# Mutating a minibinder against the Aeromicrobium mini-circle protein

The target is the mini-circle protein from Aeromicrobium.

Target sequence: MSLPEPHDALTDPAARIVDYLDFFRAEVRRQTGDLPDGLLHQVVVPSGWTIPQLVEHLVHMERRWVVWGFLGEQVPLPDADRDADDRWVTDRPLDVLLDALDEGGRRTADVVDQHGPYERARTGGMFGENDELPTLLGILFHVMQEHARHAGHLDIVRELLDGTTGED

Starting binder sequence: SIKEIIKTLEAEKNPKKASKKAQLYLYKNLPDIYQELFVKFNGQLQKYPEEVLKEAIELLKAAQ

A model of the two together, with the target as the first chain:
């Protein structure tokens, strides 16, 4: 059984997206945290990725857009969830990855608490002075759709591995 | 090895791929050299793949 979706009456669209991000992160942890290592590392899709590689991607994706992107902070290896051939990679165990995912989520929530939804991204990280700078809300929409899309991929992969379904 | 990674980097025809290989190797195996590279380019390693690659190879050769 999945956690209940956010449905409160919040009028701040960025706060609403943070609630959805927390929902999707909880789904990632719920759908992965009880898999034995023998299933966890199996490849069941032709593109060749595993569940830990998907979670590593979500960790780096959120950090790229929120910290490297919106805050404009310098981030070492911002794209290290992919090798030089653009394949997802990880060498971290799942429990470390899930904790990193939740830590990134707390950082995103702090950013939303401190900045308005229409505030523009800063330069210095992902964006340069000559780039069109997205708003925080635009970045949050991108982050949310990545989480939602990959939660669906995870649901299918989990069902292929052991028959467990996600949205029920 | 340093000698092997230099050969790999020099053989790679795509400078964006080579630059990423160099950064991944340096970060994991020679973190002080990675930090030197990071500071030199003000953290903007993704923006200057040819220049980063050239500097990374020079630093690796000096470390042999």
């Amino acid at each position: 059984m999945s956690l209940p979706e956010p449905h409160d009456a919040l009028t701040d669209p960025a706060a609403r997206i943070v609630d959805y991000l927390d929902f999707f992160r909880a789904e990632v942890r719920r759908q992965t945290g009880d898999l034995p290592d023998g299933l966890l590392h199996q490849v069941v899709v032709p593109s060749g990725w595993t569940i830990p590689q998907l979670v590593e991607h979500l960790v780096h994706m959120e950090r790229r857009w929120v910290v490297w992107g919106f805050l404009g902070e310098q981030v070492p290896l911002p794209d290290a969830d992919r090798d030089a051939d653009d394949r997802w990679v990880t060498d971290r165990p799942l429990d470390v990855l899930l904790d990193a995912l939740d830590e990134g989520g707390r950082r995103t929530a702090d950013v939303v608490d401190q900045h308005g939804p229409y505030e523009r991204a800063r330069t210095g990280g992902m964006f340069g002075e000559n780039d069109e700078l997205p708003t925080l809300l635009g970045i949050l929409f991108h982050v949310m759709q990545e989480h939602a899309r990959h939660a669906g991929h995870l649901d299918i992969v989990r069902e292929l591995l052991d028959g467990t379904t996600g949205e029920d | 090895s340093i000698k092997e990674i230099i050969k790999t980097l020099e053989a790679e025809k795509n400078p964006k791929k080579a630059s990423k290989k160099a950064q991944l190797y340096l970060y994991k195996n020679l973190p002080d050299i990675y930090q030197e590279l990071f500071v030199k380019f003000n953290g903007q390693l993704q923006k200057y793949p040819e220049e980063v690659l050239k500097e990374a190879i020079e630093l690796l050769k000096a470390a042999q």

All structures and binding changes described here are computed predictions, with nothing measured experimentally.

## 1. Q23E and K28G

With Q23E and K28G in the binder's second helix, predicted binding is reduced. E23 rests against target L77, which Q23 only grazed, but G28 gives up a salt bridge to target D91. Binder Y34 also loses its packing with target L77, and binder Q44 its hydrogen bond to target G124. Removing a positive charge and adding a negative one probably suits this acidic surface poorly, and glycine may loosen the helix. The starting sequence remains the working design.

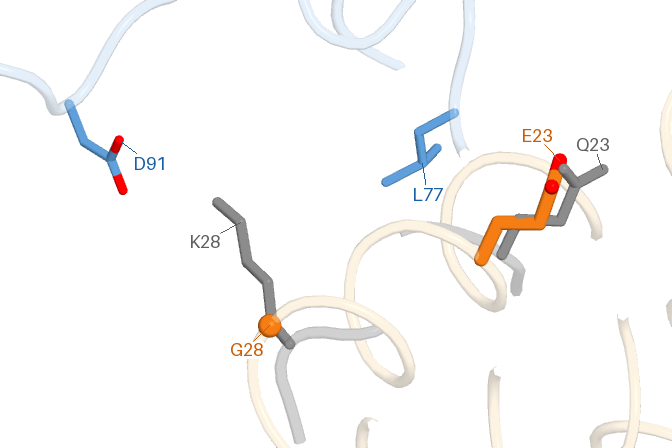
Q23E and K28G beside target L77 and D91, with old side chains in gray, new ones in orange and target residues in blue. Throughout, dashed lines are the polar contacts of just the one model drawn; the text counts only contacts that most of the models share.

## 2. Q23Y and N42H

Q23Y and the loop mutation N42H greatly improve predicted binding. Y23 lies against target L77 and D79 and hydrogen-bonds to D79, a natural role for a ring tipped with a hydroxyl. H42 keeps the backbone hydrogen bond that N42 made to target Q74, so the tyrosine is the likelier contributor, though neither is tested alone. Binder K20 and L24 also gain packing on target A84 and D83, respectively. Both mutations enter the working design.

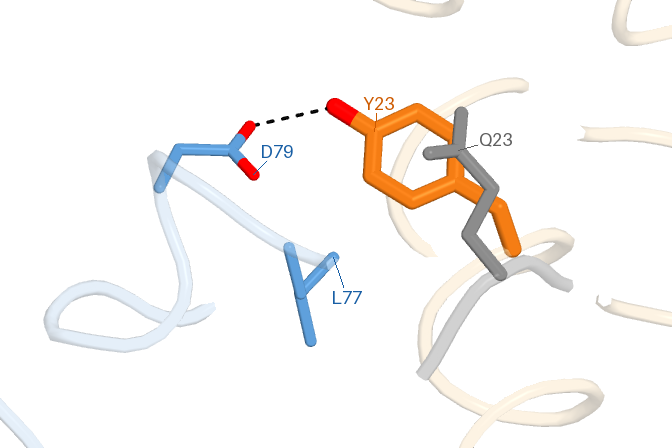
Q23Y with target L77 and D79.

## 3. Y23Q and Y48P

Pairing the reversion Y23Q with Y48P sharply reduces predicted binding. Glutamine hardly reaches target L77, and binder positions 23 and 46 both lose their hydrogen bonds to target D79. This supports a role for Y23. Loop position 48 has no lasting target contact with either side chain, although proline could add a cost by constraining the backbone.

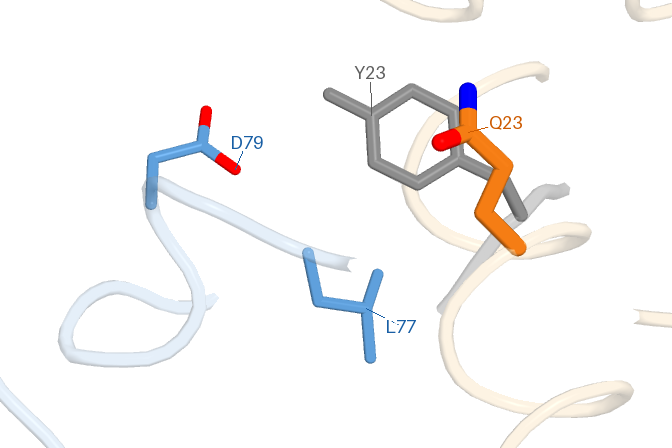
Y23Q next to target L77 and D79.

## 4. K20R and Q46S

Predicted binding is much reduced by K20R and Q46S. In helix 2, K20 forms a salt bridge with target D79 and hydrogen-bonds to the backbone of target D79 and R82. R20 keeps that bridge and adds one to target D86, but its backbone bonding shifts to target D83. In the binder loop, Q46 sits against target W68, P78 and D79 and hydrogen-bonds to D79; the shorter serine loses all of this. Either mutation could be responsible.

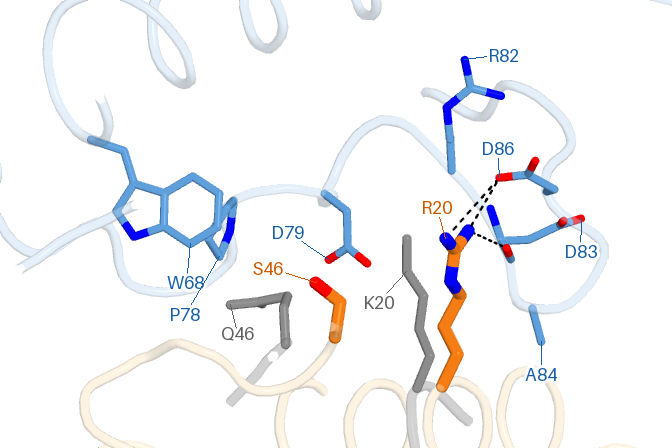
K20R and Q46S among target W68, P78, D79, R82, D83 and D86.

## 5. L24Y and F38W

The variant with L24Y in helix 2 and F38W in helix 3 has greatly reduced predicted binding. In the working design, L24 meets target L77 and D83, while F38 covers target Q74, V75 and P76. The variant cannot be placed reliably on the target, so its contacts are unknown. The larger rings may crowd the interface.

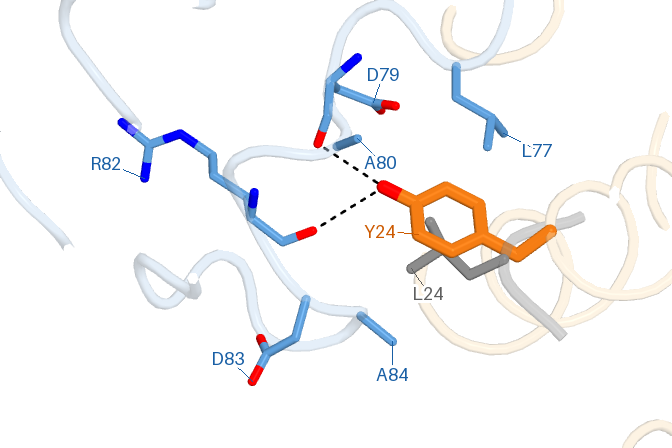
L24Y with target L77, D79, A80, R82, D83 and A84.

## 6. Q44E and K47Y

Q44E and K47Y, both in the binder loop, strongly reduce predicted binding. E44 drops the glutamine's hydrogen bond to the backbone of target G125 and only brushes target G124. Y47 keeps a bond to the backbone of target M126 and gains packing on target W68, but forfeits the salt bridge to target D131. Both mutations make the binder more negative, plausibly a liability near so many aspartates.

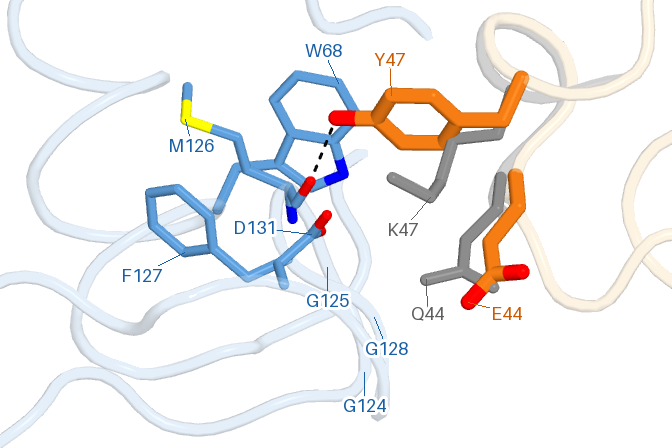
Q44E and K47Y near target W68, G124, G125, M126 and D131.

## 7. K20R and F38W

When K20R is combined with F38W, predicted binding is again greatly reduced. R20 bridges to target D79 and D86, but lacks the lysine's backbone hydrogen bonds and brings its charge close to the positive target R82. W38 hydrogen-bonds to the backbone of target P76 while losing contact with target V75. The added polar contacts apparently do not make up for the altered fit.

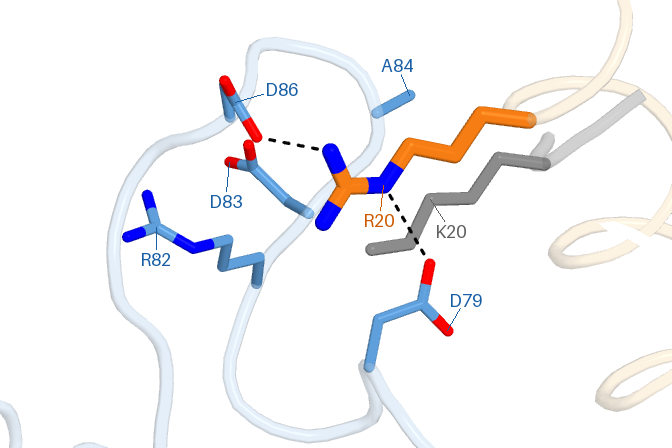
K20R amid target D79, R82, D83, A84 and D86.

## 8. Q44L and Q46H

A large reduction in predicted binding follows Q44L and Q46H. L44 touches target G125, but its hydrocarbon side chain cannot supply the glutamine's hydrogen bond. H46 retains contact with target W68 alone, losing target P78 and D79. Each position gives up a hydrogen bond, suggesting that this binder loop needs well-placed polar groups as well as packing.

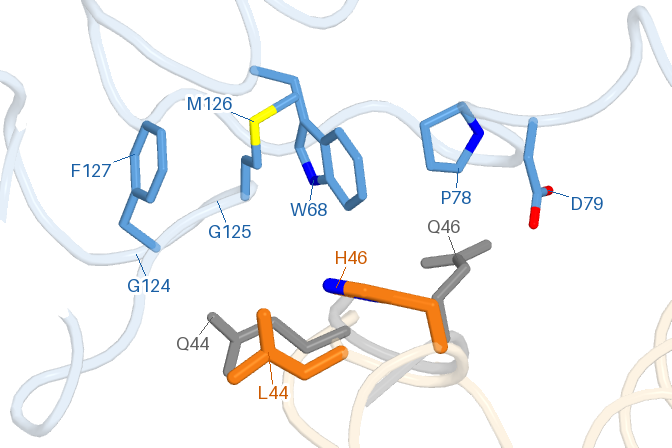
Q44L and Q46H with target W68, P78, D79 and G125.

## 9. Q44N and Q46E

Q44N with Q46E leaves predicted binding heavily reduced. N44 settles against target W68 and hydrogen-bonds to the backbone of target M126 in place of G125. E46 loses the glutamine's packing and puts a negative charge beside target D79, its former hydrogen-bond partner. Since glutamate and glutamine are similar in shape, repulsion is a plausible cause, although the two mutations are not separated.

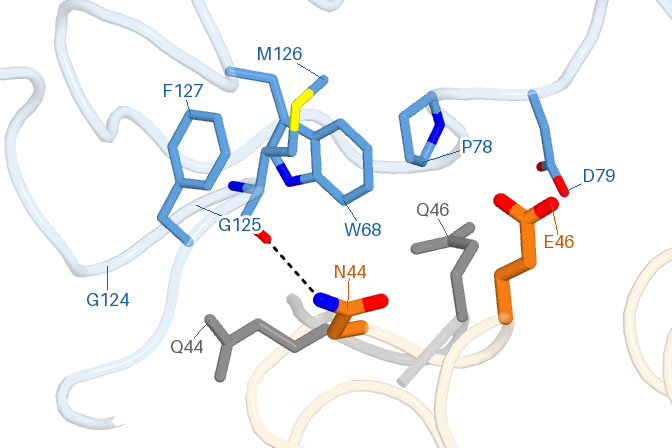
Q44N and Q46E alongside target W68, P78, D79, G125 and M126.

## 10. G43E and Q46W

For the loop mutations G43E and Q46W, predicted binding is severely reduced. No dependable model of the complex emerges, so new contacts cannot explain the result. G43 lies just within reach of target W68 and Q74, where a side chain might not fit. Tryptophan at binder position 46 also replaces the amide that bonds to target D79 with a much bulkier ring.

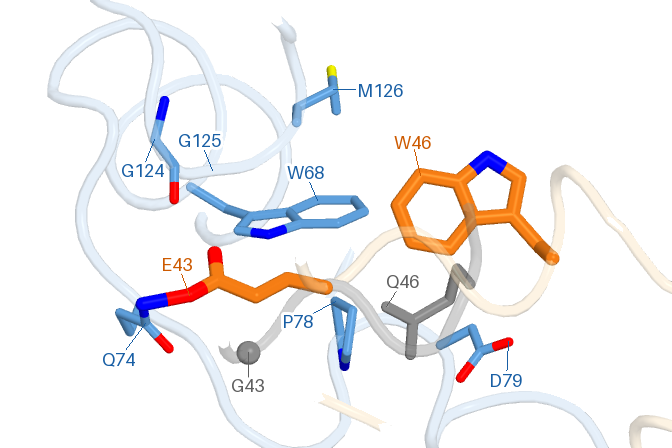
G43E and Q46W with target W68, Q74, P78 and D79.

## 11. K20R and F38V

Combining K20R with F38V reduces predicted binding by a wide margin. R20 once more reaches target D86 while giving up the lysine's bonds to the backbone of target D79 and R82. The small V38 merely skims target Q74, leaving V75 and P76, and binder Q46 loses its packing on target W68 and P78. Every K20R variant so far fares poorly, but each carries another mutation that could account for it.

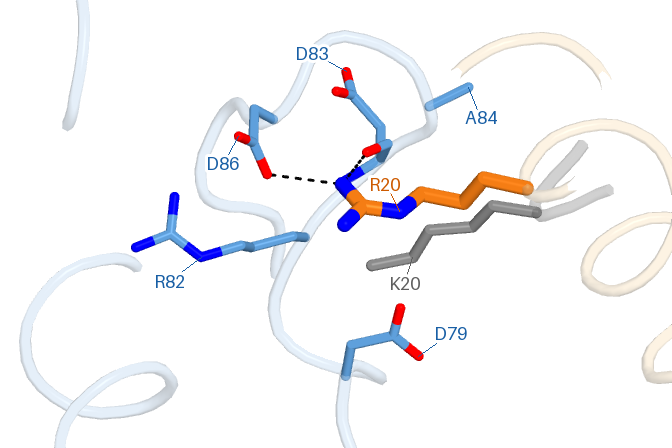
K20R beside target D79, R82, D83, A84 and D86.

## 12. K21R and Y27E

With K21R and Y27E in helix 2, predicted binding is strongly reduced. R21 stays against target A84 and adds a salt bridge to target D85, while E27 still touches target L77, so the direct contacts do not explain the drop. Elsewhere, binder K17 loses packing on target A84, and binder Y34 its bond to the backbone of target P76. A carboxylate may be a poorer neighbor for target L77 than an aromatic ring.

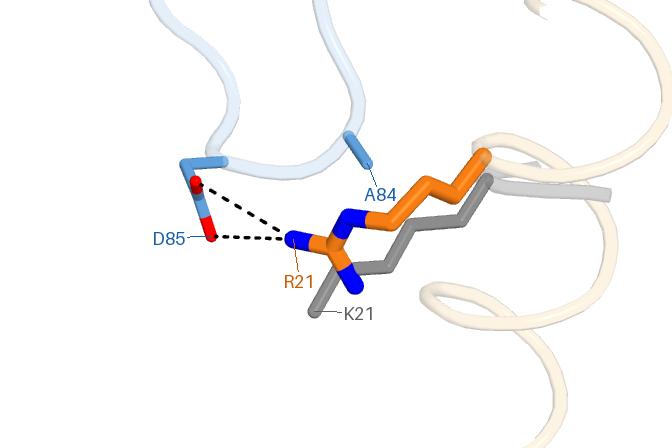
K21R with target A84 and D85.

## 13. Y23R and Y27W

Y23R and Y27W bring a steep reduction in predicted binding. Both tyrosines lean on target L77 in the working design, and Y23 also hydrogen-bonds to target D79. Arginine could in principle pair with that aspartate, but the variant's placement is too uncertain to tell. Disturbed packing around target L77 is one possible cause.

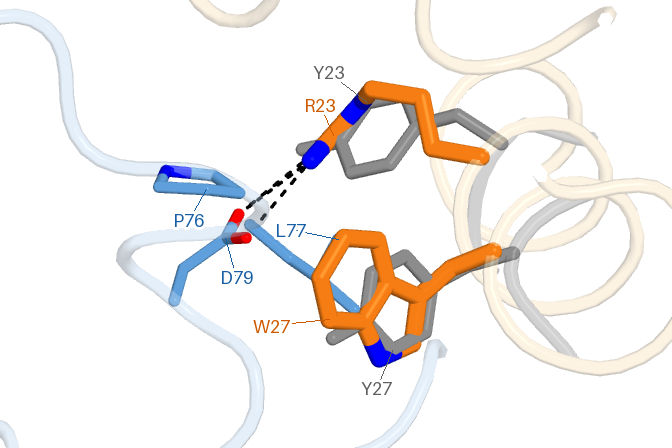
Y23R and Y27W near target P76, L77 and D79.

## 14. Y27I and K47H

Predicted binding is greatly reduced with Y27I and K47H. The mutations remove an aromatic ring from beside target L77 and the lysine that links to target M126 and D131. Isoleucine has less reach than tyrosine, and histidine is mostly neutral, but without a trustworthy bound structure the cause stays open.

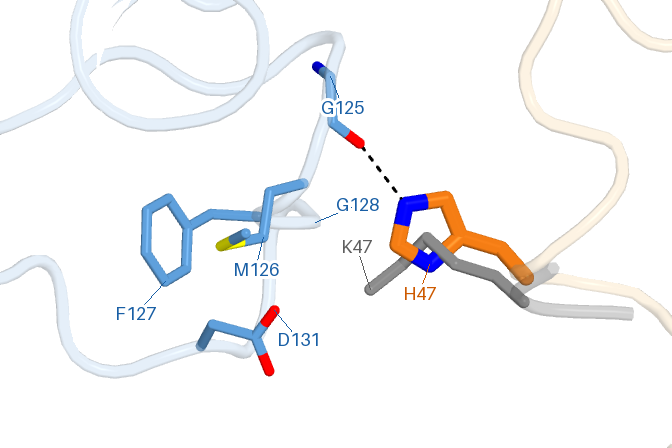
K47H with target G125, M126, F127, G128 and D131.

## 15. L24V and K47L

L24V and K47L leave predicted binding essentially unchanged. V24 loses the leucine's contacts with target L77 and D83. L47 gives up the lysine's hydrogen bond and salt bridge, only grazing target G125 through G128. Binder Q44 gains packing on target G124 and G125, which may compensate. Neither L24 nor K47 appears indispensable, which points toward Q44E and Y27I in variants 6 and 14, although rings at position 47 may carry their own cost. The working design stays as it is.

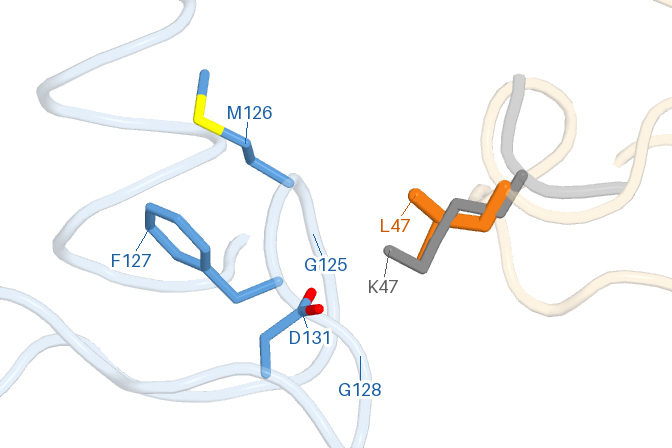
K47L beside target G125 through G128 and D131.

## 16. I6L and Q44N

With I6L and Q44N, predicted binding is improved. Position 6, in helix 1, has no persistent target contact before or after. N44 keeps the hydrogen bond to the backbone of target G125, adds one to that of M126 and rests on target W68. The shorter amide seems to fit better, though an indirect effect of L6 is possible. This also implicates Q46E in variant 9. Both mutations join the working design.

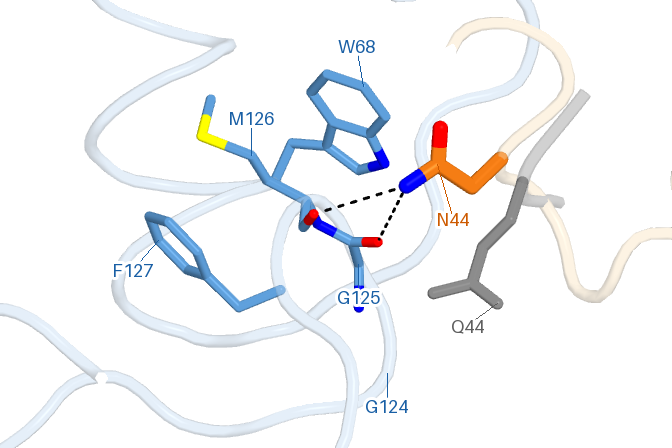
Q44N with target W68, G124, G125, M126 and F127.

## 17. L24I and N44T

L24I and N44T reduce predicted binding relative to the new working design. I24 loses the packing on target L77 and D83 and scarcely meets target R82. T44 holds the bond to target G125 but loses target W68 and M126. These are the contacts that asparagine had added, consistent with their contributing to the previous gain.

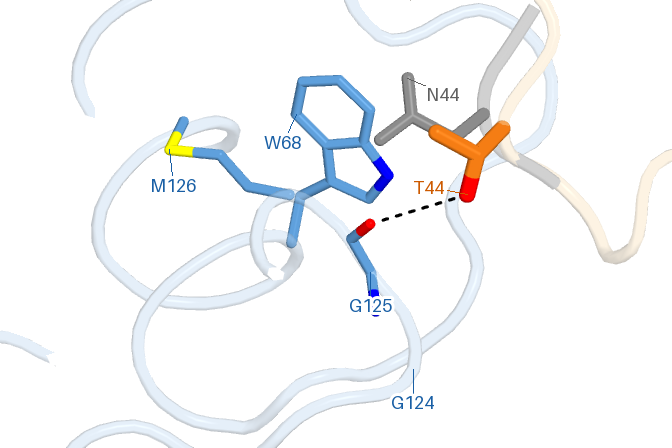
N44T near target W68, G124, G125 and M126.

## 18. K17I and L24I

The helix 2 pair K17I and L24I also reduces predicted binding. I17 trades a salt bridge with target D85 for packing on target A84, and I24 makes only glancing contact with target R82, D83 and A84. Because variant 15 tolerates losing the L24 contacts, the missing salt bridge is the likelier cause, though a cost specific to isoleucine at position 24 cannot be excluded.

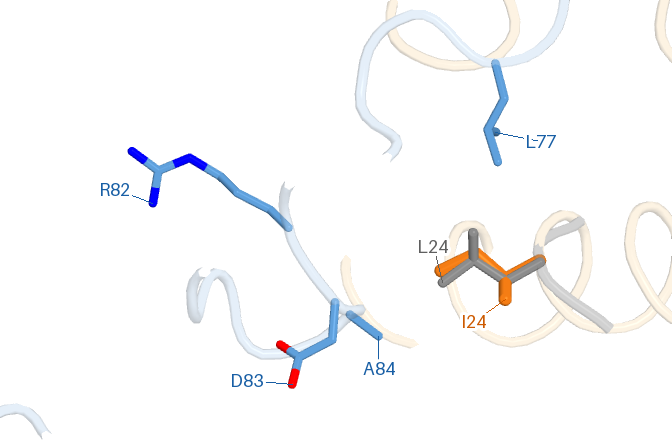
L24I with target L77, R82, D83 and A84.

## The final design

The best design is variant 16, which carries I6L, Q23Y, N42H and Q44N. Its predicted binding is greatly improved over the start, and its interface is modelled with confidence.

Final binder sequence: SIKEILKTLEAEKNPKKASKKAYLYLYKNLPDIYQELFVKFHGNLQKYPEEVLKEAIELLKAAQ

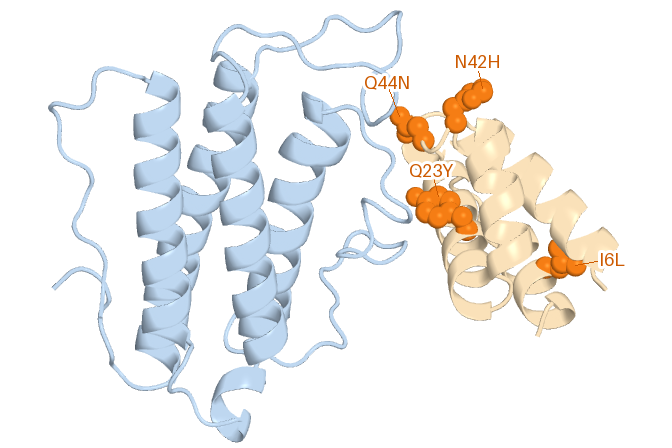
The whole final complex, with the target in pale blue, the binder in pale orange and side chains that differ from the start as orange spheres.

## What this target wants from a binder

The predictions favor aromatic side chains along the target loop from Q74 to D79. Binder Y23 and Y27 meet target L77, with Y23 also hydrogen-bonding to target D79. Binder F38 covers target Q74 through P76, and binder Y34 bonds to the backbone of target P76.

Facing the target's aspartates, they favor lysines at binder positions 17 and 20, paired with target D85 and D79, with K20 also engaging the target backbone. In the binder loop, neutral amides do best: N44 against target W68, G125 and M126, and Q46 against target W68, P78 and D79. Binder positions 24 and 47 allow some latitude, accepting valine and leucine together.

Since mutations come in pairs, individual warnings are inferences. The predictions argue against glutamate at binder positions 23, 27, 44 and 46, against resizing F38, and against replacing K20 with arginine. An extra salt bridge does not secure better predicted binding when existing packing or hydrogen bonds are lost alongside it.